Side-chain swaps in a nanobody against a Methylophaga RES domain protein

The target is a RES domain-containing protein from Methylophaga, and the sequence used may be one domain of it. The site combines an exposed strand edge, which offers backbone hydrogen bonds, with neighbouring helices and loops that carry both hydrophobic and polar side chains.

Target sequence: MTDITAVRIIQNQLASKTEVINGIKVPAAFTGEGSRKFGGRWNSIGTPIVYTAGTQSLAILEVVVHVESERLLEHYSLFEVSFDQSLVLELSLDSLPEDWQSDPAAESTKVIGDQWVKQADSLILQVPSTIVSDTPNYIINPYHPNLNKLNIIGPIPYPIDPRIKQTRS

Starting nanobody: EVQLVESGGGLVQAGGSLRLFCAASGFTGIDFYTAWLRQAPGKRREWVALIFRNGVIHYAKSVKDRFTISRDNAKNTVSLQMNSLKPEDTAIYFCAKFYIEDDRIDTSWGQGTQVTVSS

This is the structural model for those sequences.
């Protein structure tokens, strides 16, 4: 059995909150509430999906693309989540719609994620990243019956020492 | 090993109708969805209609209310009824099956069938 480890980065003010889904207590970061409210590349508004990255570096890049400075990461914490590889369904490059990398995100990729959730085909779907094409992201269905098979560690404060900022006032 | 064969294309006048068929054989995986796509000359290939394993259907806005996708599981076919056809519907129409095999979603494509709508 081979475990996969993925990373999710969340704002500090949300990092310590927990919720209950189907009788399972999880960090609020793993409820998919943000993606349910605002949508994402792999889900429409109304479909909860948890987005995680296959490496810490990719998780940081996914956040930094939308912020002005790496300094804003000092307001974030990370979670490590691990799971057995058998819980993962891979969405291969040959199965991607041609517009999967579009900006704004394509309807085609949103519909795929929505129905993957509704059909409950797996707990985790491995999808490519638009930022680093050969490093995967892992999206998680928080309402999948196997949610309790996730091993979640965190929150872990993002390790930027404030004192490294002394080159700026 | 999965083979898809489209049929039903042809020449039709604007306002007319056509019905496309997609027959699948050699399939052993778990169905994820089946799609009709089209590619007009000089244009990108675009999704037209999708039908998921659970029966949920999605249409592109340009064809909604004019086209109807349906599935006959006994005959292992998916069809596309195209009504109120317009010259801008002229394209090669492809059927594609997306299926789960060995922890992966794989895709098989048909060869395509030409639809030409004259003004």
């Amino acid at each position: 059995m081979t475990d996969i480890t993925a990373v999710r980065i969340i704002q500090n003010q949300l990092a310590s909150k927990t919720e209950v889904i189907n009788g399972i207590k999880v960090p609020a970061a793993f409820t998919g509430e943000g993606s349910r409210k605002f949508g994402g590349r792999w889900n429409s508004i109304g479909t909860p999906i948890v987005y995680t990255a296959g490496t810490q570096s990719l998780a940081i890049l996914e956040v930094v693309v939308h912020v002005e400075s790496e300094r804003l990461l000092e307001h974030y914490s990370l979670f490590e989540v691990s799971f057995d590889q058998s819980l993962v369904l891979e969405l291969s490059l040959d199965s991607l719609p041609e517009d999967w990398q579009s900006d704004p995100a394509a309807e085609s990729t949103k519909v795929i994620g929505d129905q993957w959730v509704k059909q409950a085909d797996s707990l985790i779907l491995q999808v490519p990243s638009t930022i680093v094409s050969d490093t995967p992201n892992y999206i998680i269905n928080p309402y999948h019956p196997n949610l309790n098979k996730l091993n979640i560690i965190g929150p872990i404060p993002y390790p930027i020492d404030p004192r490294i900022k002394q080159t700026r006032s | 090993e999965v083979q898809l064969v489209e049929s039903g294309g042809g020449l039709v006048q604007a306002g007319g109708s056509l019905r496309l068929f997609c027959a699948a054989s050699g399939f052993t995986g778990i169905d994820f969805y089946t799609a009709w796509l089209r590619q007009a000359p000089g244009k990108r290939r675009e999704w037209v209609a999708l039908i998921f394993r659970n029966g949920v259907i999605h249409y592109a806005k340009s064809v909604k209310d004019r086209f109807t996708i349906s599935r006959d599981n006994a005959k292992n076919t998916v069809s596309l009824q195209m009504n109120s056809l317009k010259p801008e519907d002229t394209a090669i129409y492809f059927c594609a099956k997306f299926y789960i095999e060995d922890d992966r979603i794989d895709t098989s494509w048909g060869q395509g069938t030409q639809v030409t709508v004259s003004s």

Every structure and every effect on binding described here is computed, not measured. Residues are numbered sequentially along each chain, not by an antibody scheme. Target residues are labelled as such, and all others belong to the binder.

In the starting design, CDR3 runs along target L89 to S95, CDR1 rests on target I112 and W116, and CDR2 meets target V111, Q115, Q119 and D121. Each variant is made from, and compared with, the current lead, which is initially the starting design.

1. For F98H with I105Q, predicted binding deteriorates sharply relative to the current lead. In CDR3, F98 lies against target S95, while I105 covers target L89 and L91 and hydrogen bonds through its backbone to target E90, S92 and S95. The variant cannot be placed reliably on the target. A polar glutamine plausibly suits the two leucines poorly, but the effects of the swaps cannot be separated.

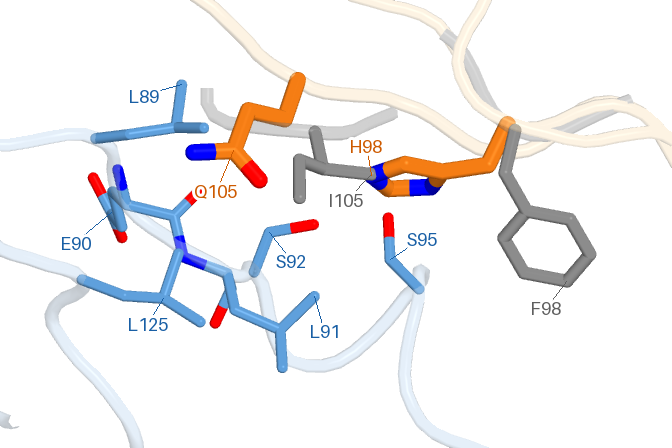
I105Q and F98H are overlaid on the lead's pose near target L89, L91 and S95, with old side chains gray, new ones orange and target residues blue. Here and below, any dashes link polar atoms that lie close in one sampled model; some don't hold up in repeat predictions, and the text doesn't count them.

2. V56N with I105W probably impairs binding severely, according to the prediction. V56 in CDR2 touches target Q115 in the lead, and the variant yields no dependable complex. Tryptophan keeps position 105 hydrophobic but may be too bulky to sit against the leucines while the backbones stay paired. This variant alone cannot rule out a cost from V56N.

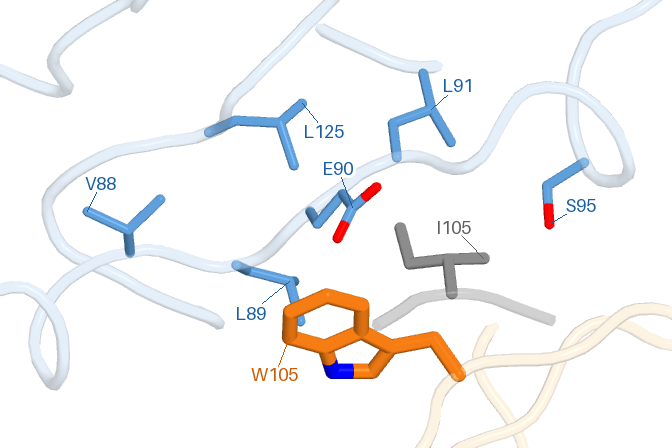
I105W is overlaid on the lead's pose beside target L89, E90 and L91.

3. With I105S alone, the binder's hold on the target is expected to loosen greatly. No binding arrangement emerges with confidence. Serine is too short and polar to replace isoleucine against target L89 and L91, which suggests that the backbone pairing here relies on hydrophobic packing beside it.

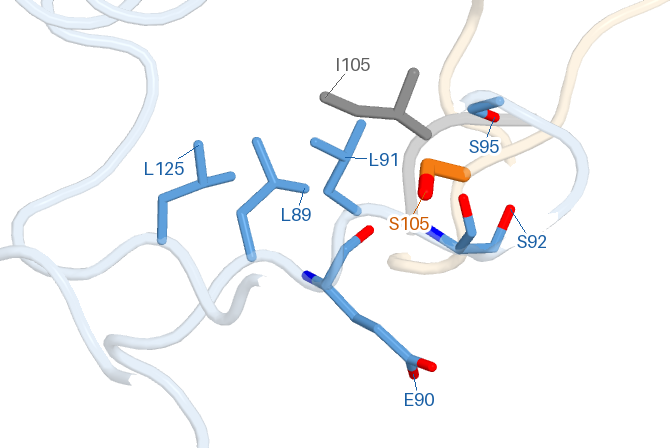
I105S is superposed on the lead's pose near target L89, L91 and S92.

4. For F32H with R53N, computed binding falls far below that of the current lead. F32 in CDR1 sits against target I112, W116 and D121, and R53 in CDR2 contacts target Q119 and forms a salt bridge with target D121. The swaps make the ring more polar and remove the positive charge. Either could explain why the variant has no trustworthy placement.

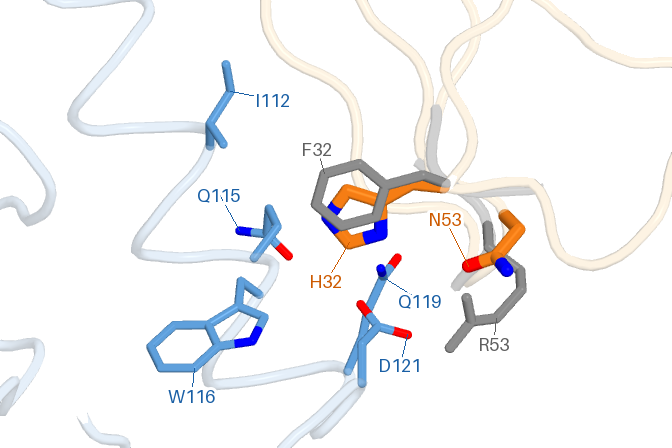
F32H and R53N are overlaid on the lead's pose among target I112, W116, Q119 and D121.

5. N54T is predicted to impair binding severely. N54 in CDR2 lies against target Q119 and makes a backbone hydrogen bond to it, whereas the variant's position on the target is unresolved. Threonine branches close to the backbone and may disfavour a loop shape that asparagine adopts readily.

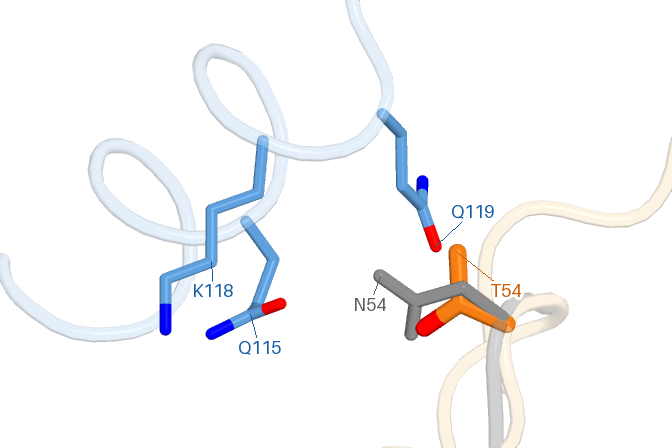
N54T is superposed on the lead's pose beside target Q115, K118 and Q119.

6. Provided D103R is present, the binder's modelled hold tightens greatly. This CDR3 position keeps its backbone hydrogen bond to the backbone of target E90, and the arginine adds contact with target S86. The swap also removes a negative charge near the acidic target E90, so the gain could reflect either new packing or relief of repulsion. This variant becomes the current lead.

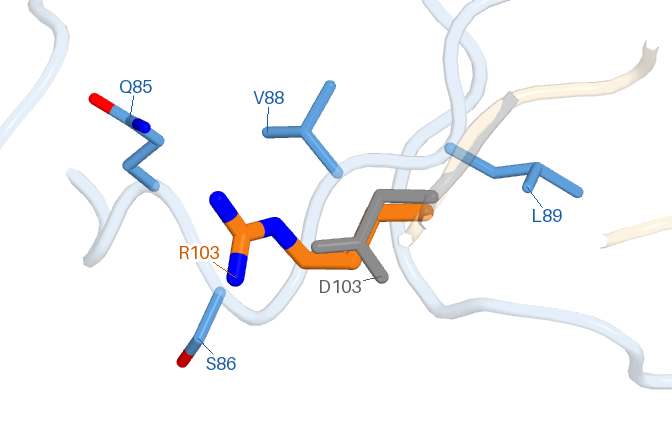
D103R is shown with target Q85, S86, V88 and L89.

7. For F98S with D102G, both in CDR3, predicted binding improves on the current lead. S98 only grazes target S95, where phenylalanine rests in the lead, and G102 brushes target L89, whereas D102 has no stable partner. Elsewhere, D106 gains a hydrogen bond to target S92, and T107 gains a backbone hydrogen bond to target S95. R103 shifts from target S86 to target Q85, and framework R45 stops packing against target E98. A less crowded, more flexible or less acidic loop may settle better, though neither swap can be credited alone. Both are carried forward in the new lead.

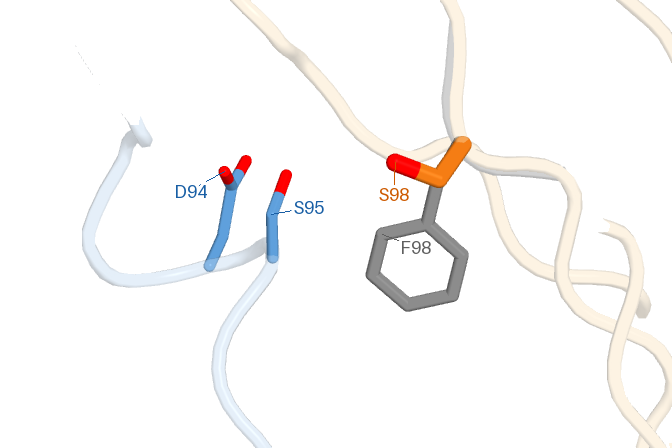
F98S is shown beside target D94 and S95.

8. H58Y probably makes no real difference to computed binding. Either ring at this CDR2 position lies against target E107 and V111, so tyrosine appears to do the same job as histidine. An added contact between framework W47 and target P97 brings no evident benefit, and the lead keeps H58.

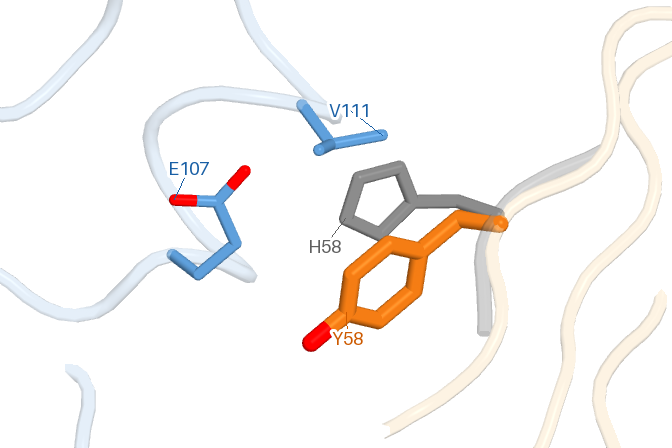
H58Y is shown against target E107 and V111.

9. With F52S and R53A in CDR2, the hold on the target is expected to loosen greatly. F52 spans target V111, I112 and Q115, while serine reaches only the glutamine, to which it hydrogen bonds. A53 loses the salt bridge to target D121 and scarcely meets target Q119, and N54 loses its hydrogen bonds as well. New contacts from W47, L50 and R103 apparently cannot offset the combined loss of hydrophobic cover and polar pairing.

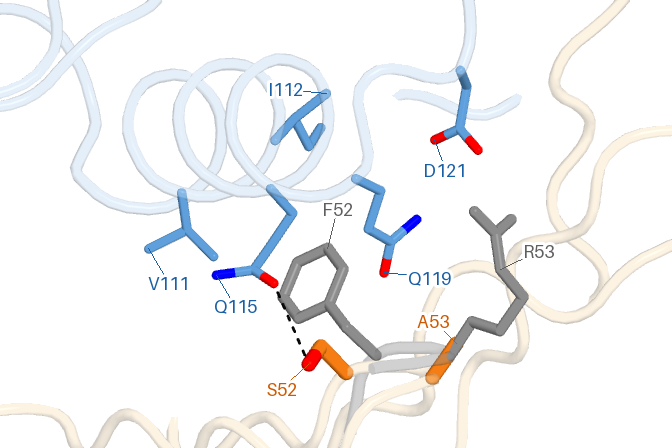
F52S and R53A are shown with target V111, I112, Q115, Q119 and D121.

10. For N54D with D106S, predicted binding stays essentially level with the current lead. D54 preserves the hydrogen bonds to target Q115 and Q119 and adds a salt bridge with target K118. In CDR3, S106 gives up the hydrogen bond to target S92, and R104 loses its packing against target E90. Gains and losses may cancel, or each may be small. Aspartate, unlike threonine, shares the shape of asparagine, which may be why it is tolerated. Neither swap is kept.

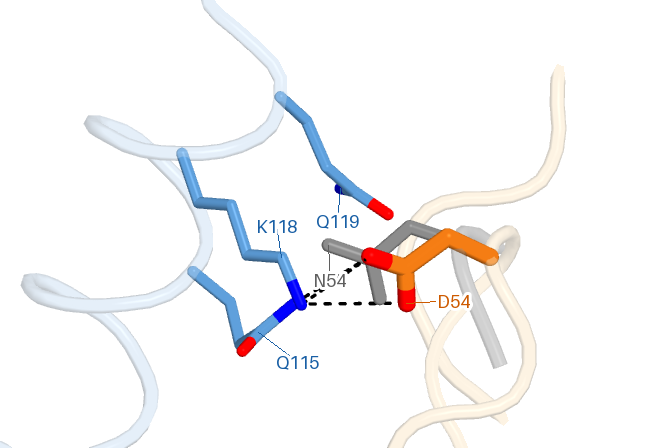
N54D is shown with target Q115, K118 and Q119.

11. I105S, now made in the current lead, is predicted to impair binding. Serine still hydrogen bonds to the backbone of target E90 and S92, but the packing against target L89 and L91 disappears. Neighbouring R104, D106 and T107 each lose a contact too, so isoleucine seems to seat this whole stretch. The penalty is milder than in variant 3, perhaps because the altered CDR3 better withstands the loss.

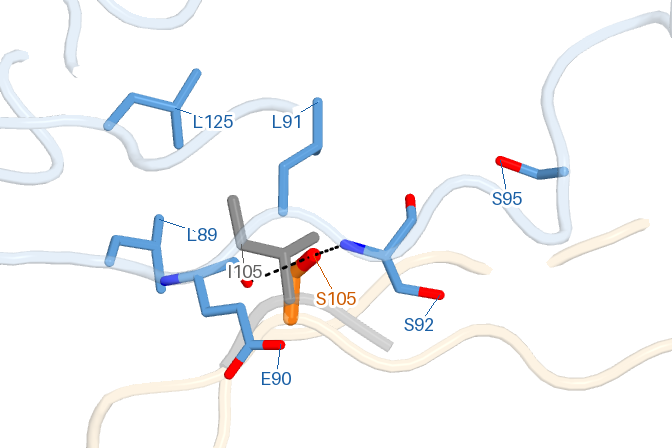
I105S is shown beside target L89, E90, L91 and S92.

12. With V56N present, the modelled hold stays about the same. Asparagine rests against target Q115 as valine does and adds a hydrogen bond to it. Such a bond may gain little because both amides could otherwise bond to water, and the lead keeps V56. The result points to I105W as the likelier cause of the loss in variant 2, although the backgrounds differ.

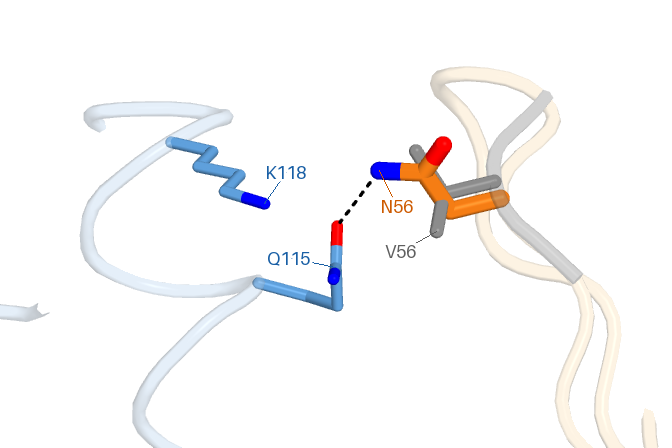
V56N is shown near target Q115 and K118.

13. For F32Y with Y33N in CDR1, computed binding deteriorates sharply. Y32 only skims target I112, W116 and D121, against which phenylalanine fits closely, possibly because the hydroxyl lacks room. N33 keeps neither the contact of Y33 with target I112 nor its hydrogen bond to the backbone of target S95, and H58 parts from target E107. Both swapped positions lose contacts, so the cost cannot be assigned to one.

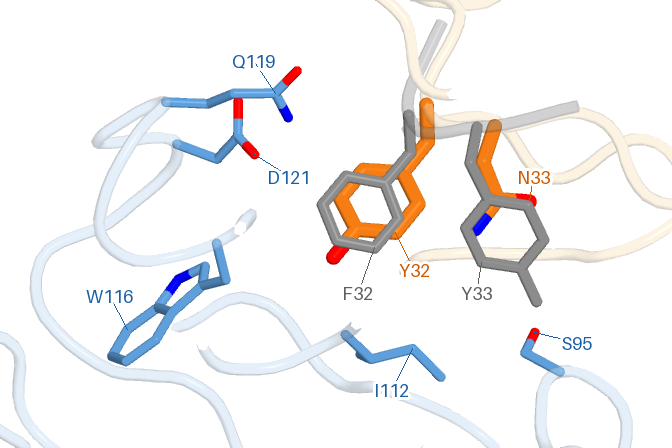
F32Y and Y33N are shown with target S95, I112, W116 and D121.

14. I100T with G102Y probably leaves predicted binding unchanged. T100 retains the contact with target L89 but not that with target D121, and Y102 finds no lasting partner where glycine grazes target L89. H58 again leaves target E107. This part of CDR3 appears permissive, and glycine does not seem essential at 102. The swaps are not adopted.

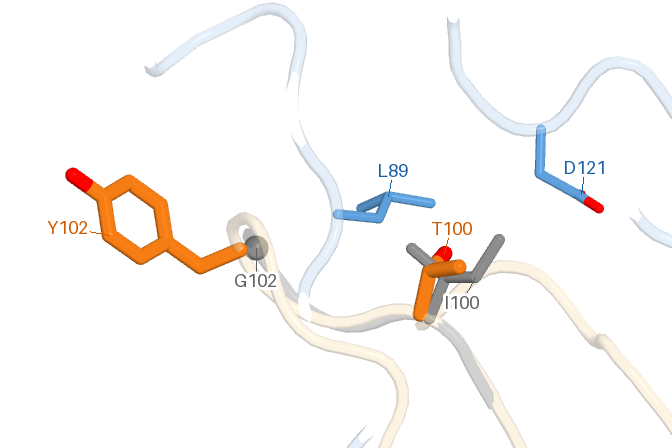
I100T and G102Y are shown near target L89 and D121.

15. With R103G in place, the hold on the target is expected to remain much as it is. Glycine loses the contact with target Q85 but keeps the backbone pairing with target E90, and framework R44 gains a salt bridge with target E98. Since the arginine side chain seems dispensable, the gain in variant 6 more likely comes from removing aspartate. The lead retains R103.

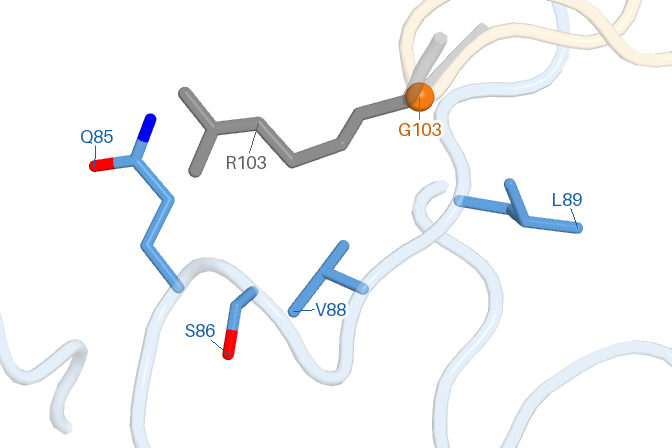
R103G is shown with target Q85, S86, V88 and L89.

16. For R53Y, predicted binding drops steeply relative to the current lead. Tyrosine still lies against target Q119, but the salt bridge to target D121 is gone, as are the backbone hydrogen bonds from positions 53 and 54 to target Q119. Added contacts from W47 and R103 do not compensate. This single swap suggests that arginine both pairs with the target's charge and positions CDR2, consistent with variants 4 and 9.

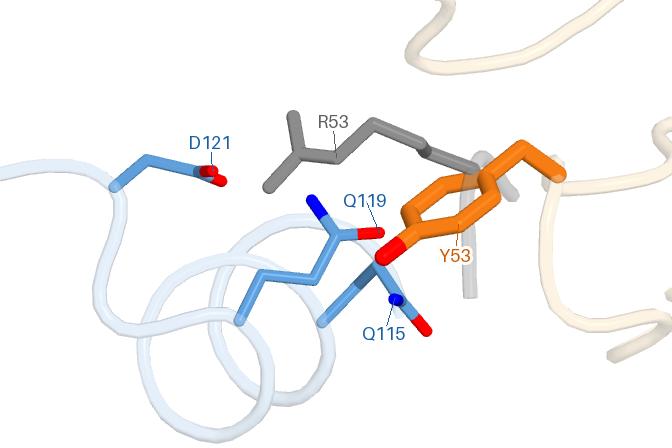
R53Y is shown beside target Q115, Q119 and D121.

17. Y33T is predicted to impair binding. Tyrosine reaches from CDR1 to touch target I112 and hydrogen bond to the backbone of target S95, whereas threonine makes no persistent contact. Both carry a hydroxyl, so the length and flat surface of the ring are probably what is missed.

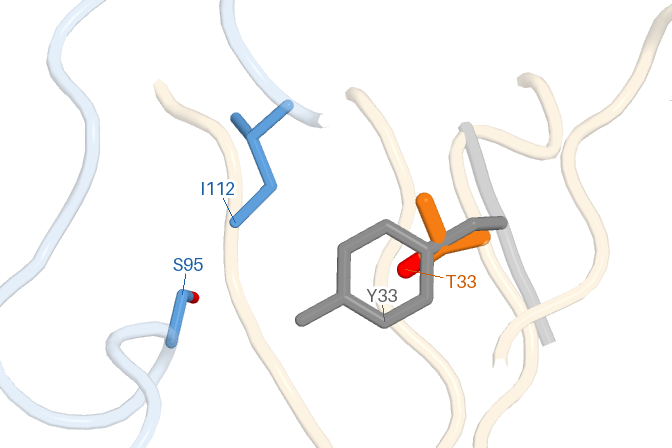
Y33T is shown with target S95 and I112.

18. Provided R103D and R104H are both present, the modelled hold loosens greatly. In the lead, R103 touches target Q85, and R104 lies along target E90 and forms a salt bridge with it. The variant gives no reliable complex from which to read contacts. Restoring the acid while removing the adjacent positive charge plausibly sets CDR3 against target E90, though the share due to R104H is unknown.

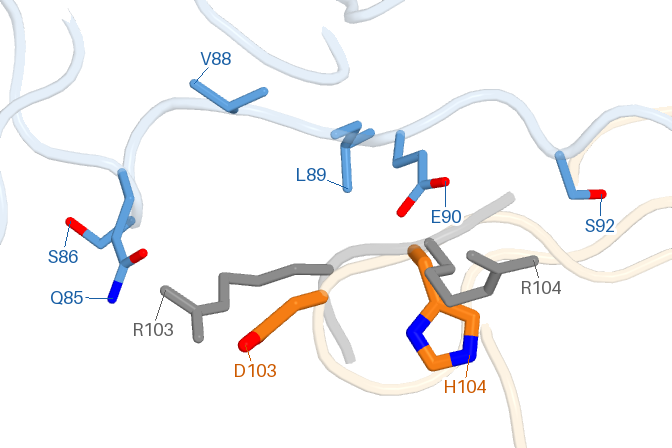
R103D and R104H are overlaid on the lead's pose near target Q85, S86 and E90.

The best design overall is variant 7, which carries F98S, D102G and D103R. It is predicted to bind far better than the starting design, and its interface is modelled with confidence.

Final sequence: EVQLVESGGGLVQAGGSLRLFCAASGFTGIDFYTAWLRQAPGKRREWVALIFRNGVIHYAKSVKDRFTISRDNAKNTVSLQMNSLKPEDTAIYFCAKSYIEGRRIDTSWGQGTQVTVSS

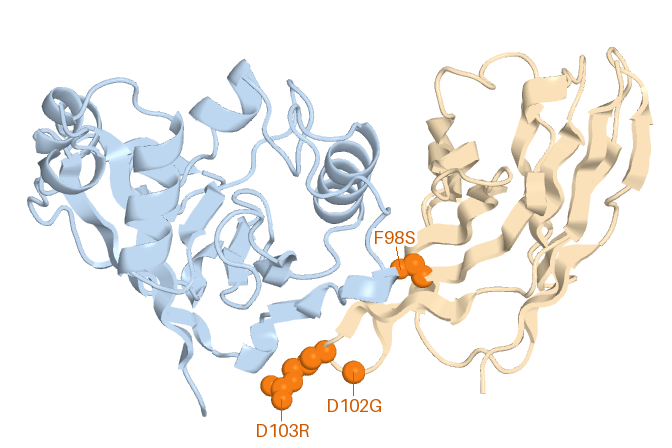
The final complex is shown with the target pale blue, the binder pale orange and the side chains changed by F98S, D102G and D103R as orange spheres.

Along the target's strand, the predictions favour a CDR3 that pairs its backbone with target E90 and S92 and places a medium-sized hydrophobic side chain, I105, on target L89 and L91. Serine at 105 is costly, and glutamine and tryptophan appear only in pairs that fare badly. Position 103 accepts arginine or glycine, but aspartate is best avoided, and R104 supplies a positive partner for target E90. Small residues at 98 and 102 are favoured as a pair over the starting phenylalanine and aspartate.

On the helical side, the predictions favour arginine at 53 for target Q119 and D121, and tyrosine at 33 to bridge target S95 and I112. They also support phenylalanine at 32 and 52 over target V111, I112 and W116, though that evidence comes from paired swaps. Position 54 suits asparagine, and apparently aspartate, but not threonine. Positions 56, 58, 100, 102 and 106 tolerate the alternatives tried in the final lead without predicted gain, so extra contacts there seem to matter less than preserving the hydrophobic anchors and complementing the target's acidic residues.